Biochemist: The target is a helix-turn-helix domain-containing protein from Erysipelotrichaceae: MTVRRSKQERRAKMRQWLIDLRKDKGLTQEAMAEMLGVTQPSIGLWESGQRTPKPQVAKKVAEILGFDWTKFYEA

The starting nanobody is: QVQLVESGGGSVQPGGSLRLSCVVSGYTVSGFNIGWFRQVPGKGLEWVSGITRGGRRTYYADSVKGRFTISQDNAKNTVYLQMNSLKPEDTAMYYCAAIDVSGGLPNTTIYWGKGTQVTVSS

A model of the two together, with the target as the first chain:
Amino acid sequence: MTVRRSKQERRAKMRQWLIDLRKDKGLTQEAMAEMLGVTQPSIGLWESGQRTPKPQVAKKVAEILGFDWTKFYEA
Amino acid sequence: QVQLVESGGGSVQPGGSLRLSCVVSGYTVSGFNIGWFRQVPGKGLEWVSGITRGGRRTYYADSVKGRFTISQDNAKNTVYLQMNSLKPEDTAMYYCAAIDVSGGLPNTTIYWGKGTQVTVSS
């Protein structure tokens, strides 16, 4: 398999559950970033699967938004 | 030191209205992002509505858009949730939360109220 396929496989692991949660709450990425006190690009990177917040950050985000923080680490 | 006290809950018939209050003490309400959450026994907390620091923006879950209105009165250090056209599925314990984001994640602090019960039934 090519290096190209490996990068596409990593990028294909989007966090649709997080996108759906944000949309259910009526939030744009910018509004969610403001609510959490983070940058809008951070929301995008979390949702695309390109960045995983460290456990302590994940726990706080989950507490604020009302979900199980371990969802960030599910396969 | 920071304390939140909800009030205004009660029993109403479907189609009725209630206004919840969240009185904040120990710090100015405009320094927080404020959220309303609700919980039905045996289920997790559901986010309902939010107002950001300084009252700049308001947000609503799809299930309450057009029926609920969040607002802030800085003179009374209070956040309100006006709930109109209430439905049986709105029955829950309602909590306000004050979120201090000034320290940045993960140093964010959340303060919770004790809740006020809303019951919608015929």

Structural biologist: All structures and binding effects here are model predictions, with nothing measured.

Biochemist: How do T109Y and I110V, numbering sequentially along the chain, look for binding?

Structural biologist: Promising: predicted binding improves. In CDR3, Thr109 has no steady contact, whereas Tyr109 lies against target Gln56, Lys59 and Lys60. The smaller Val110 keeps target Glu63 but leaves Ile64. The pose also shifts, adding a backbone hydrogen bond between binder Trp47 and target Lys25. Neither substitution earns sole credit, and both enter the template for subsequent variants.

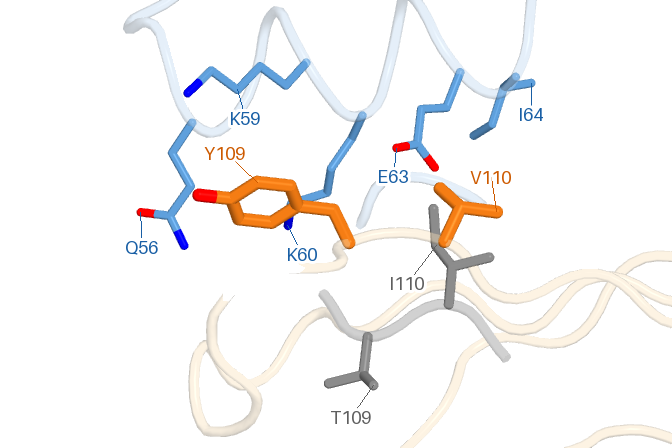
T109Y and I110V, with old side chains gray, new ones orange, and target Gln56, Lys59, Lys60, Glu63 and Ile64 blue. In every panel, a dashed line is a polar contact in that particular model; the text counts only contacts that most of the models share.

Biochemist: Does V110E impair binding?

Structural biologist: Yes, severely, the model predicts. Binder Val110 rests against target Glu63, so a glutamate there probably meets charge repulsion. No reliable pose emerges.

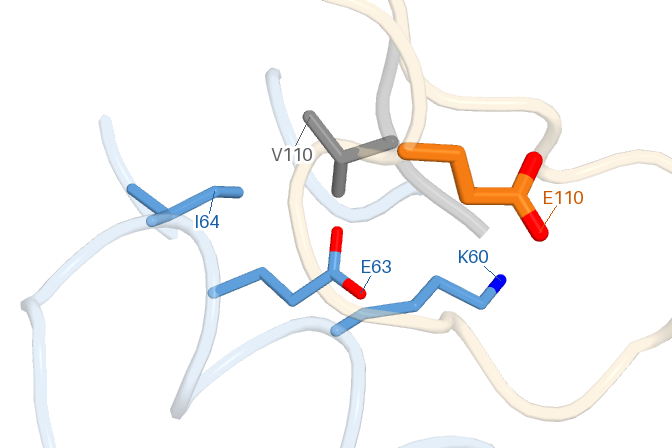
V110E laid onto the template's pose, near target Lys60, Glu63 and Ile64.

Biochemist: Do T108Y and Y109S strengthen or weaken the complex?

Structural biologist: They are predicted to weaken it greatly. Binder Thr108 has no steady contact to lose, but serine removes the Tyr109 ring from the target's lysines. Without a dependable pose, the cause stays uncertain.

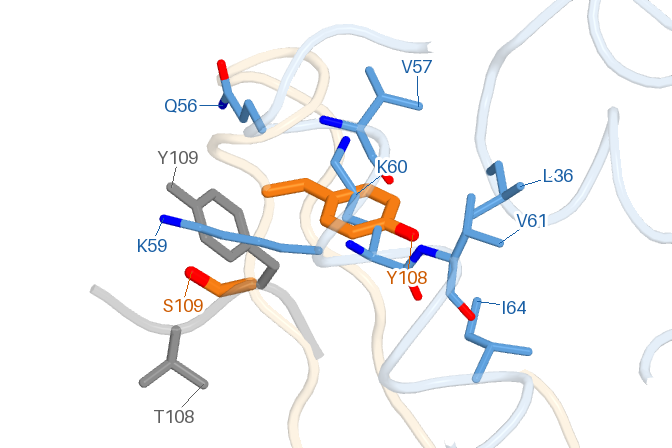
T108Y and Y109S laid onto the template's pose, near target Gln56, Lys59 and Lys60.

Biochemist: How do R53W and V110I look?

Structural biologist: Poor; predicted binding deteriorates sharply. Neither residue at CDR2 position 53 makes steady contact. Binder Ile110 extends beyond target Glu63 to Lys60 and Ile64, while binder Tyr109 loses both lysines, perhaps an unfavorable trade.

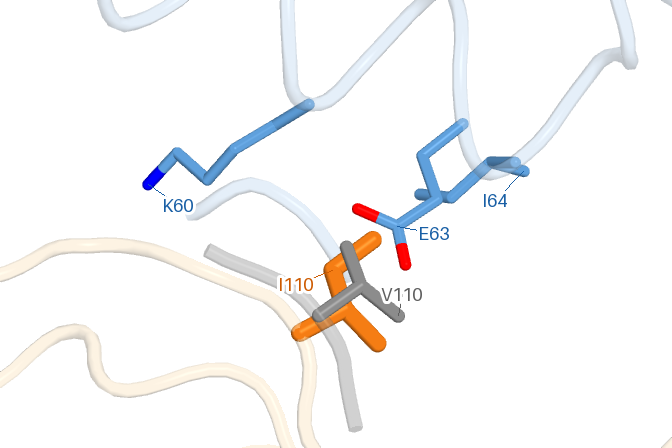
V110I beside target Lys60, Glu63 and Ile64.

Biochemist: Do F32L and Y109T impair binding?

Structural biologist: Yes, computed binding is much worse. CDR1 position 32 lacks steady contact either way, and threonine forfeits the packing of binder Tyr109. The pose shifts, and binder Asp100 loses its backbone hydrogen bond to target Lys60.

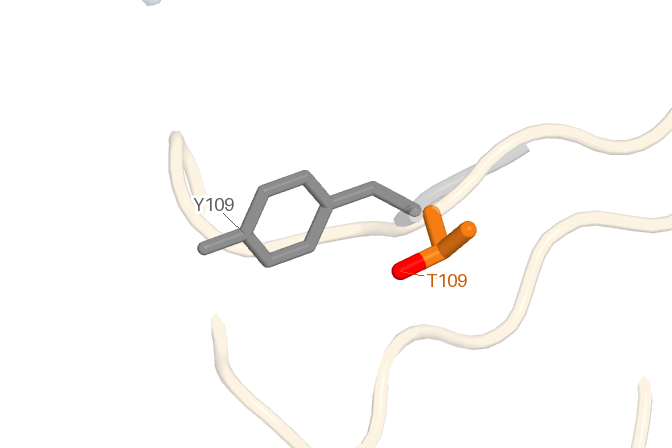
Y109T, with the old binder laid onto the new pose.

Biochemist: Do G103L and Y109Q strengthen or weaken the complex?

Structural biologist: They weaken it in the model. CDR3 position 103 stays unengaged, and binder Gln109 fails to replace tyrosine against target Gln56, Lys59 and Lys60. New contacts from binder Thr108 and Val110 apparently do not compensate.

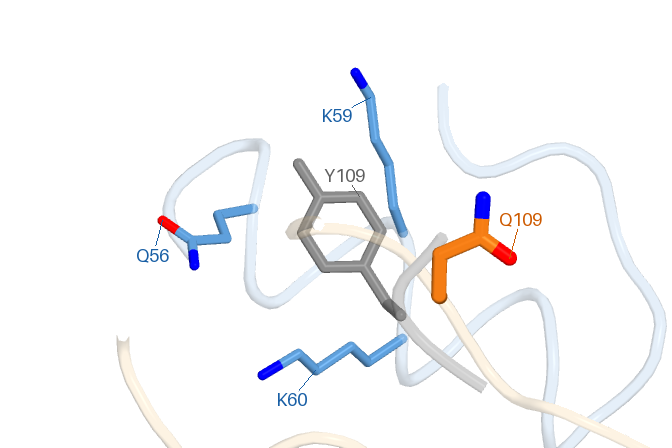
Y109Q beside target Gln56, Lys59 and Lys60.

Biochemist: How do Y59D and Y109R look?

Structural biologist: Very poor; expected binding falls steeply. In CDR2, Tyr59 touches target Glu30 and hydrogen-bonds to Glu34. Both new residues lose their tyrosine's contacts, and the pose moves. Repulsion is plausible, with aspartate near target glutamates and arginine near target lysines.

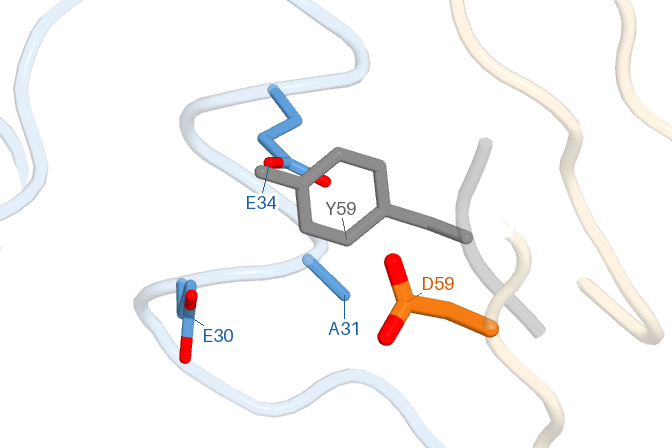
Y59D beside target Glu30, Ala31 and Glu34.

Biochemist: Do Y59F and Y109N impair binding?

Structural biologist: No; predicted binding is about the same, and the template stays. Binder Phe59 still meets target Glu30 and Glu34, without the hydrogen bond, while binder Asn109 loses tyrosine's contacts. Either that ring is dispensable or the substitutions offset each other; the contacts cannot say.

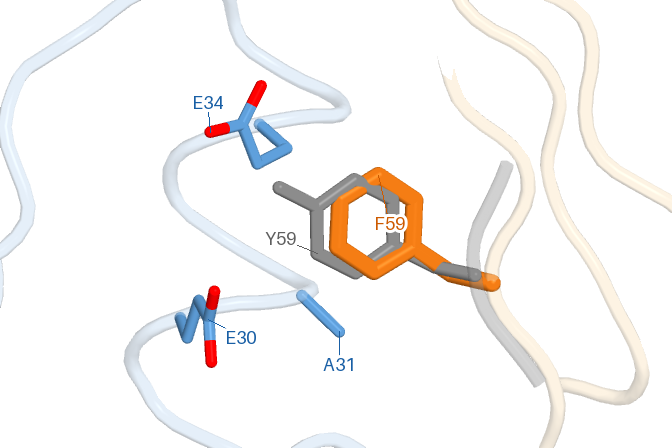
Y59F beside target Glu30, Ala31 and Glu34.

Biochemist: Do I99L and V110Q strengthen or weaken the complex?

Structural biologist: The modelled complex is far weaker, with no trustworthy pose. In the template's CDR3, Ile99 nestles against target Met35 and Ile64, and binder Val110 against target Glu63. Altered branching at the first position or added polarity at the second could be responsible.

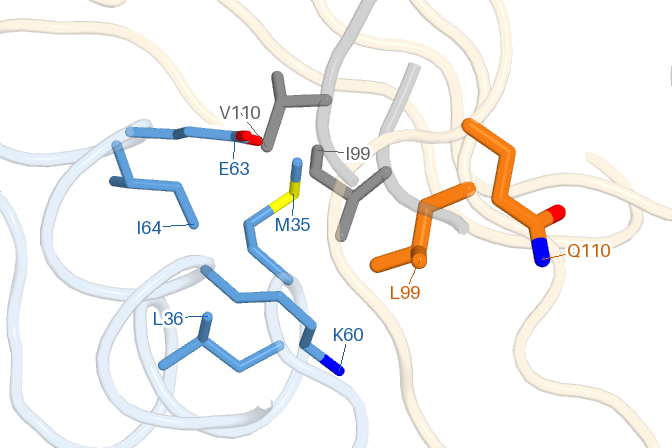
I99L and V110Q beside target Met35, Glu63 and Ile64.

Biochemist: How do R57T and I99L look?

Structural biologist: Poor; predicted binding drops heavily, and the pose is unresolved. Threonine cannot keep the salt bridge from CDR2 Arg57 to target Glu34. Leucine may also fit target Met35 and Ile64 badly, but its effect is not isolated.

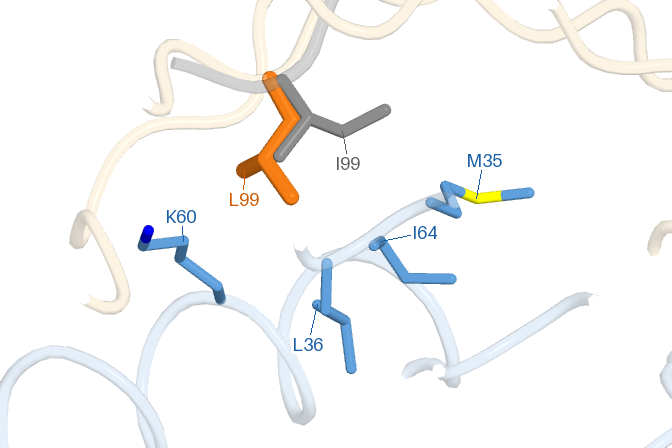
I99L laid onto the template's pose, near target Met35, Leu36, Lys60 and Ile64.

Biochemist: Do N33D and G103D impair binding?

Structural biologist: Yes, greatly, according to the model, which finds no reliable pose. In CDR1, Asn33 hydrogen-bonds to the backbone of target Glu34 and Met35, while binder Gly103 has no steady partner. Aspartate lacks asparagine's donor group, and extra negative charge may suit this acidic patch poorly.

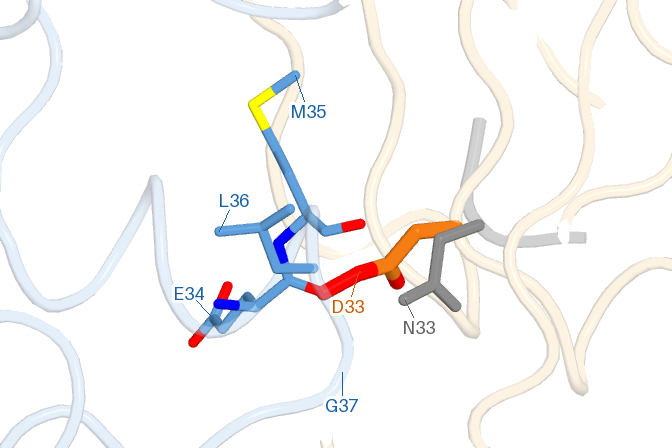
N33D beside target Glu34, Met35, Leu36 and Gly37.

Biochemist: Do I99P and D100N strengthen or weaken the complex?

Structural biologist: They are expected to weaken it drastically, leaving the pose uncertain. Proline constrains the backbone, so it might disrupt both packing against target Met35 and Ile64 and the neighboring backbone bond from binder Asp100 to target Lys60.

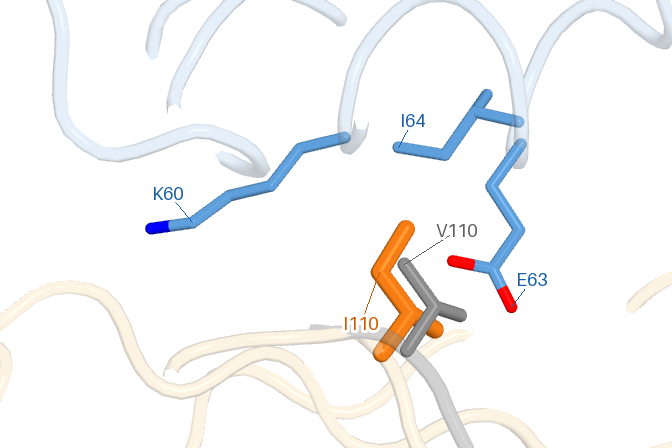
V110I beside target Lys60, Glu63 and Ile64.

Biochemist: How do S102R and V110I look?

Structural biologist: Poor; predicted binding deteriorates. CDR3 position 102 has no steady contact before or after. Binder Ile110 again adds target Lys60 and Ile64, but binder Ile99 loses target Ile64, and binder Phe37 loses target Met35. The larger side chain may disturb nearby packing.

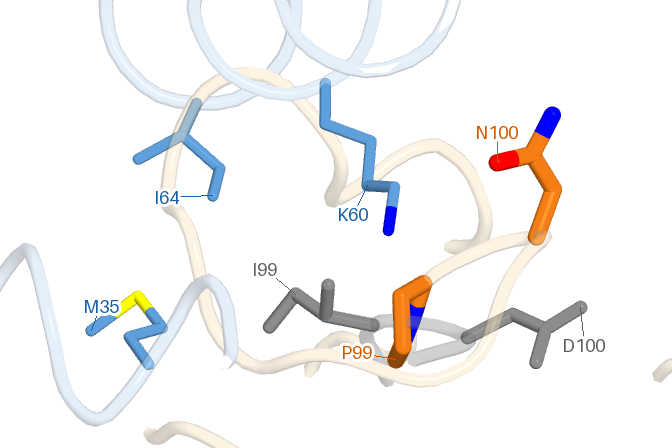
I99P and D100N laid onto the template's pose, near target Met35, Lys60 and Ile64.

Biochemist: Does I99F impair binding?

Structural biologist: Yes, computed binding suffers badly. Binder Phe99 keeps target Met35 and Ile64 and adds Leu36, but binder Leu45 loses target Lys25, and binder Tyr109 loses target Lys60. The ring is probably too bulky to let the rest settle.

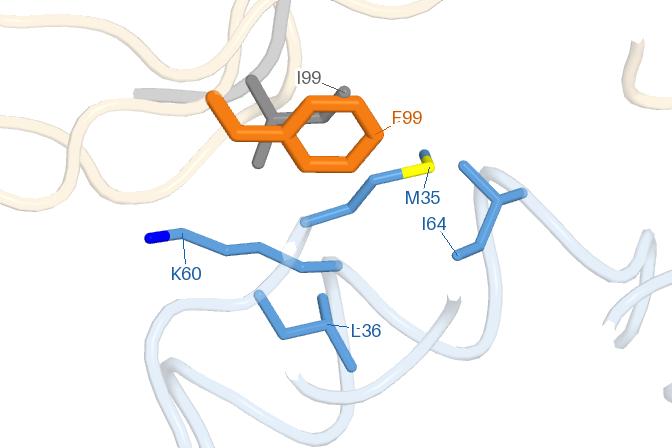
I99F beside target Met35, Leu36, Lys60 and Ile64.

Biochemist: Do G103Y and V110K strengthen or weaken the complex?

Structural biologist: The prediction is a much weaker complex, without a dependable pose. Binder Gly103 has no steady contact, while Val110 touches target Glu63. Lysine could complement that glutamate, but target Lys60 is also close and may repel it. The tyrosine's share is unknown.

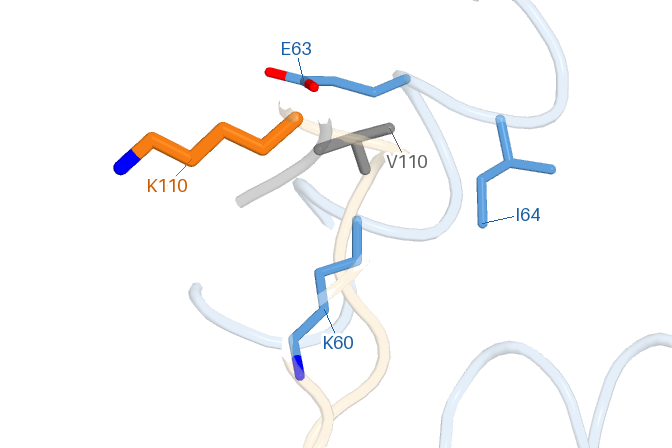
V110K laid onto the template's pose, near target Lys60, Glu63 and Ile64.

Biochemist: How does Y59M look?

Structural biologist: Promising: predicted binding improves, and this becomes the template. Binder Met59 gives up tyrosine's contact with target Glu30 and its hydrogen bond to Glu34, lying instead along target Ala31, Glu34 and Met35. A flexible, nonpolar side chain seems to suit this helix face.

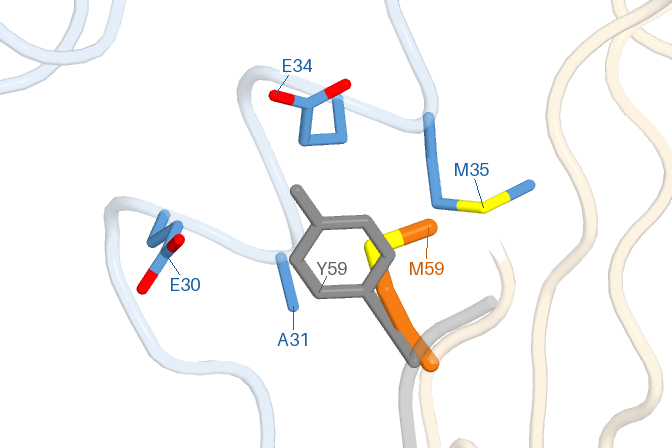
Y59M beside target Glu30, Ala31, Glu34 and Met35.

Biochemist: Do F32L and T52Y impair binding?

Structural biologist: No, they improve modelled binding, and both are kept. In CDR2, Thr52 only grazes target Glu34, whereas tyrosine covers target Glu34 and Met35. Binder Arg53 gains a salt bridge to that glutamate, and framework Phe37 and Trp47 regain that methionine. Binder position 32 remains unengaged, though an indirect contribution is possible.

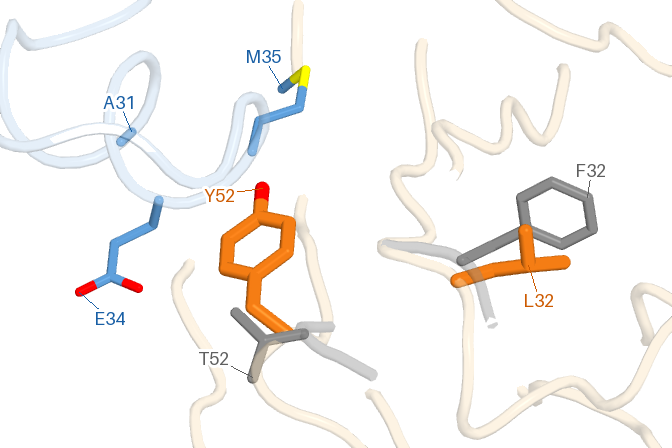
T52Y and F32L, with target Ala31, Glu34 and Met35.

Biochemist: Which design is best overall?

Structural biologist: The one carrying F32L, T52Y, Y59M, T109Y and I110V, predicted to bind far better than the start, with a confidently modelled interface: QVQLVESGGGSVQPGGSLRLSCVVSGYTVSGLNIGWFRQVPGKGLEWVSGIYRGGRRTMYADSVKGRFTISQDNAKNTVYLQMNSLKPEDTAMYYCAAIDVSGGLPNTYVYWGKGTQVTVSS

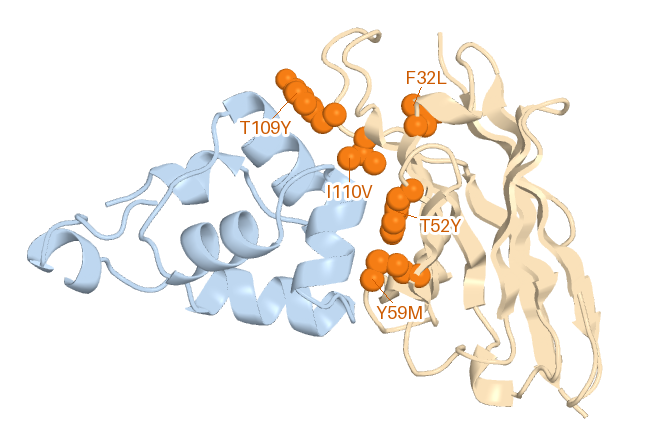
The final complex, with the target pale blue, the binder pale orange and substituted side chains as orange spheres.

Biochemist: What does this target want from a binder?

Structural biologist: The predictions favor nonpolar packing around target Met35 and Ile64, supplied by binder Phe37, Trp47 and Ile99. Along the target helix bearing Glu30 and Glu34, they favor a binder with hydrogen-bonding Asn33, aromatic Tyr52, flexible Met59, and salt bridges from Arg53 and Arg57. Against target Lys59, Lys60 and Glu63, they favor binder Tyr109 paired with a compact Val110, although the tyrosine may be replaceable.

They argue against phenylalanine at binder position 99 and glutamate at 110. Less directly, paired substitutions discourage other changes at 99, larger residues at 110, and aspartate at 33 or 59.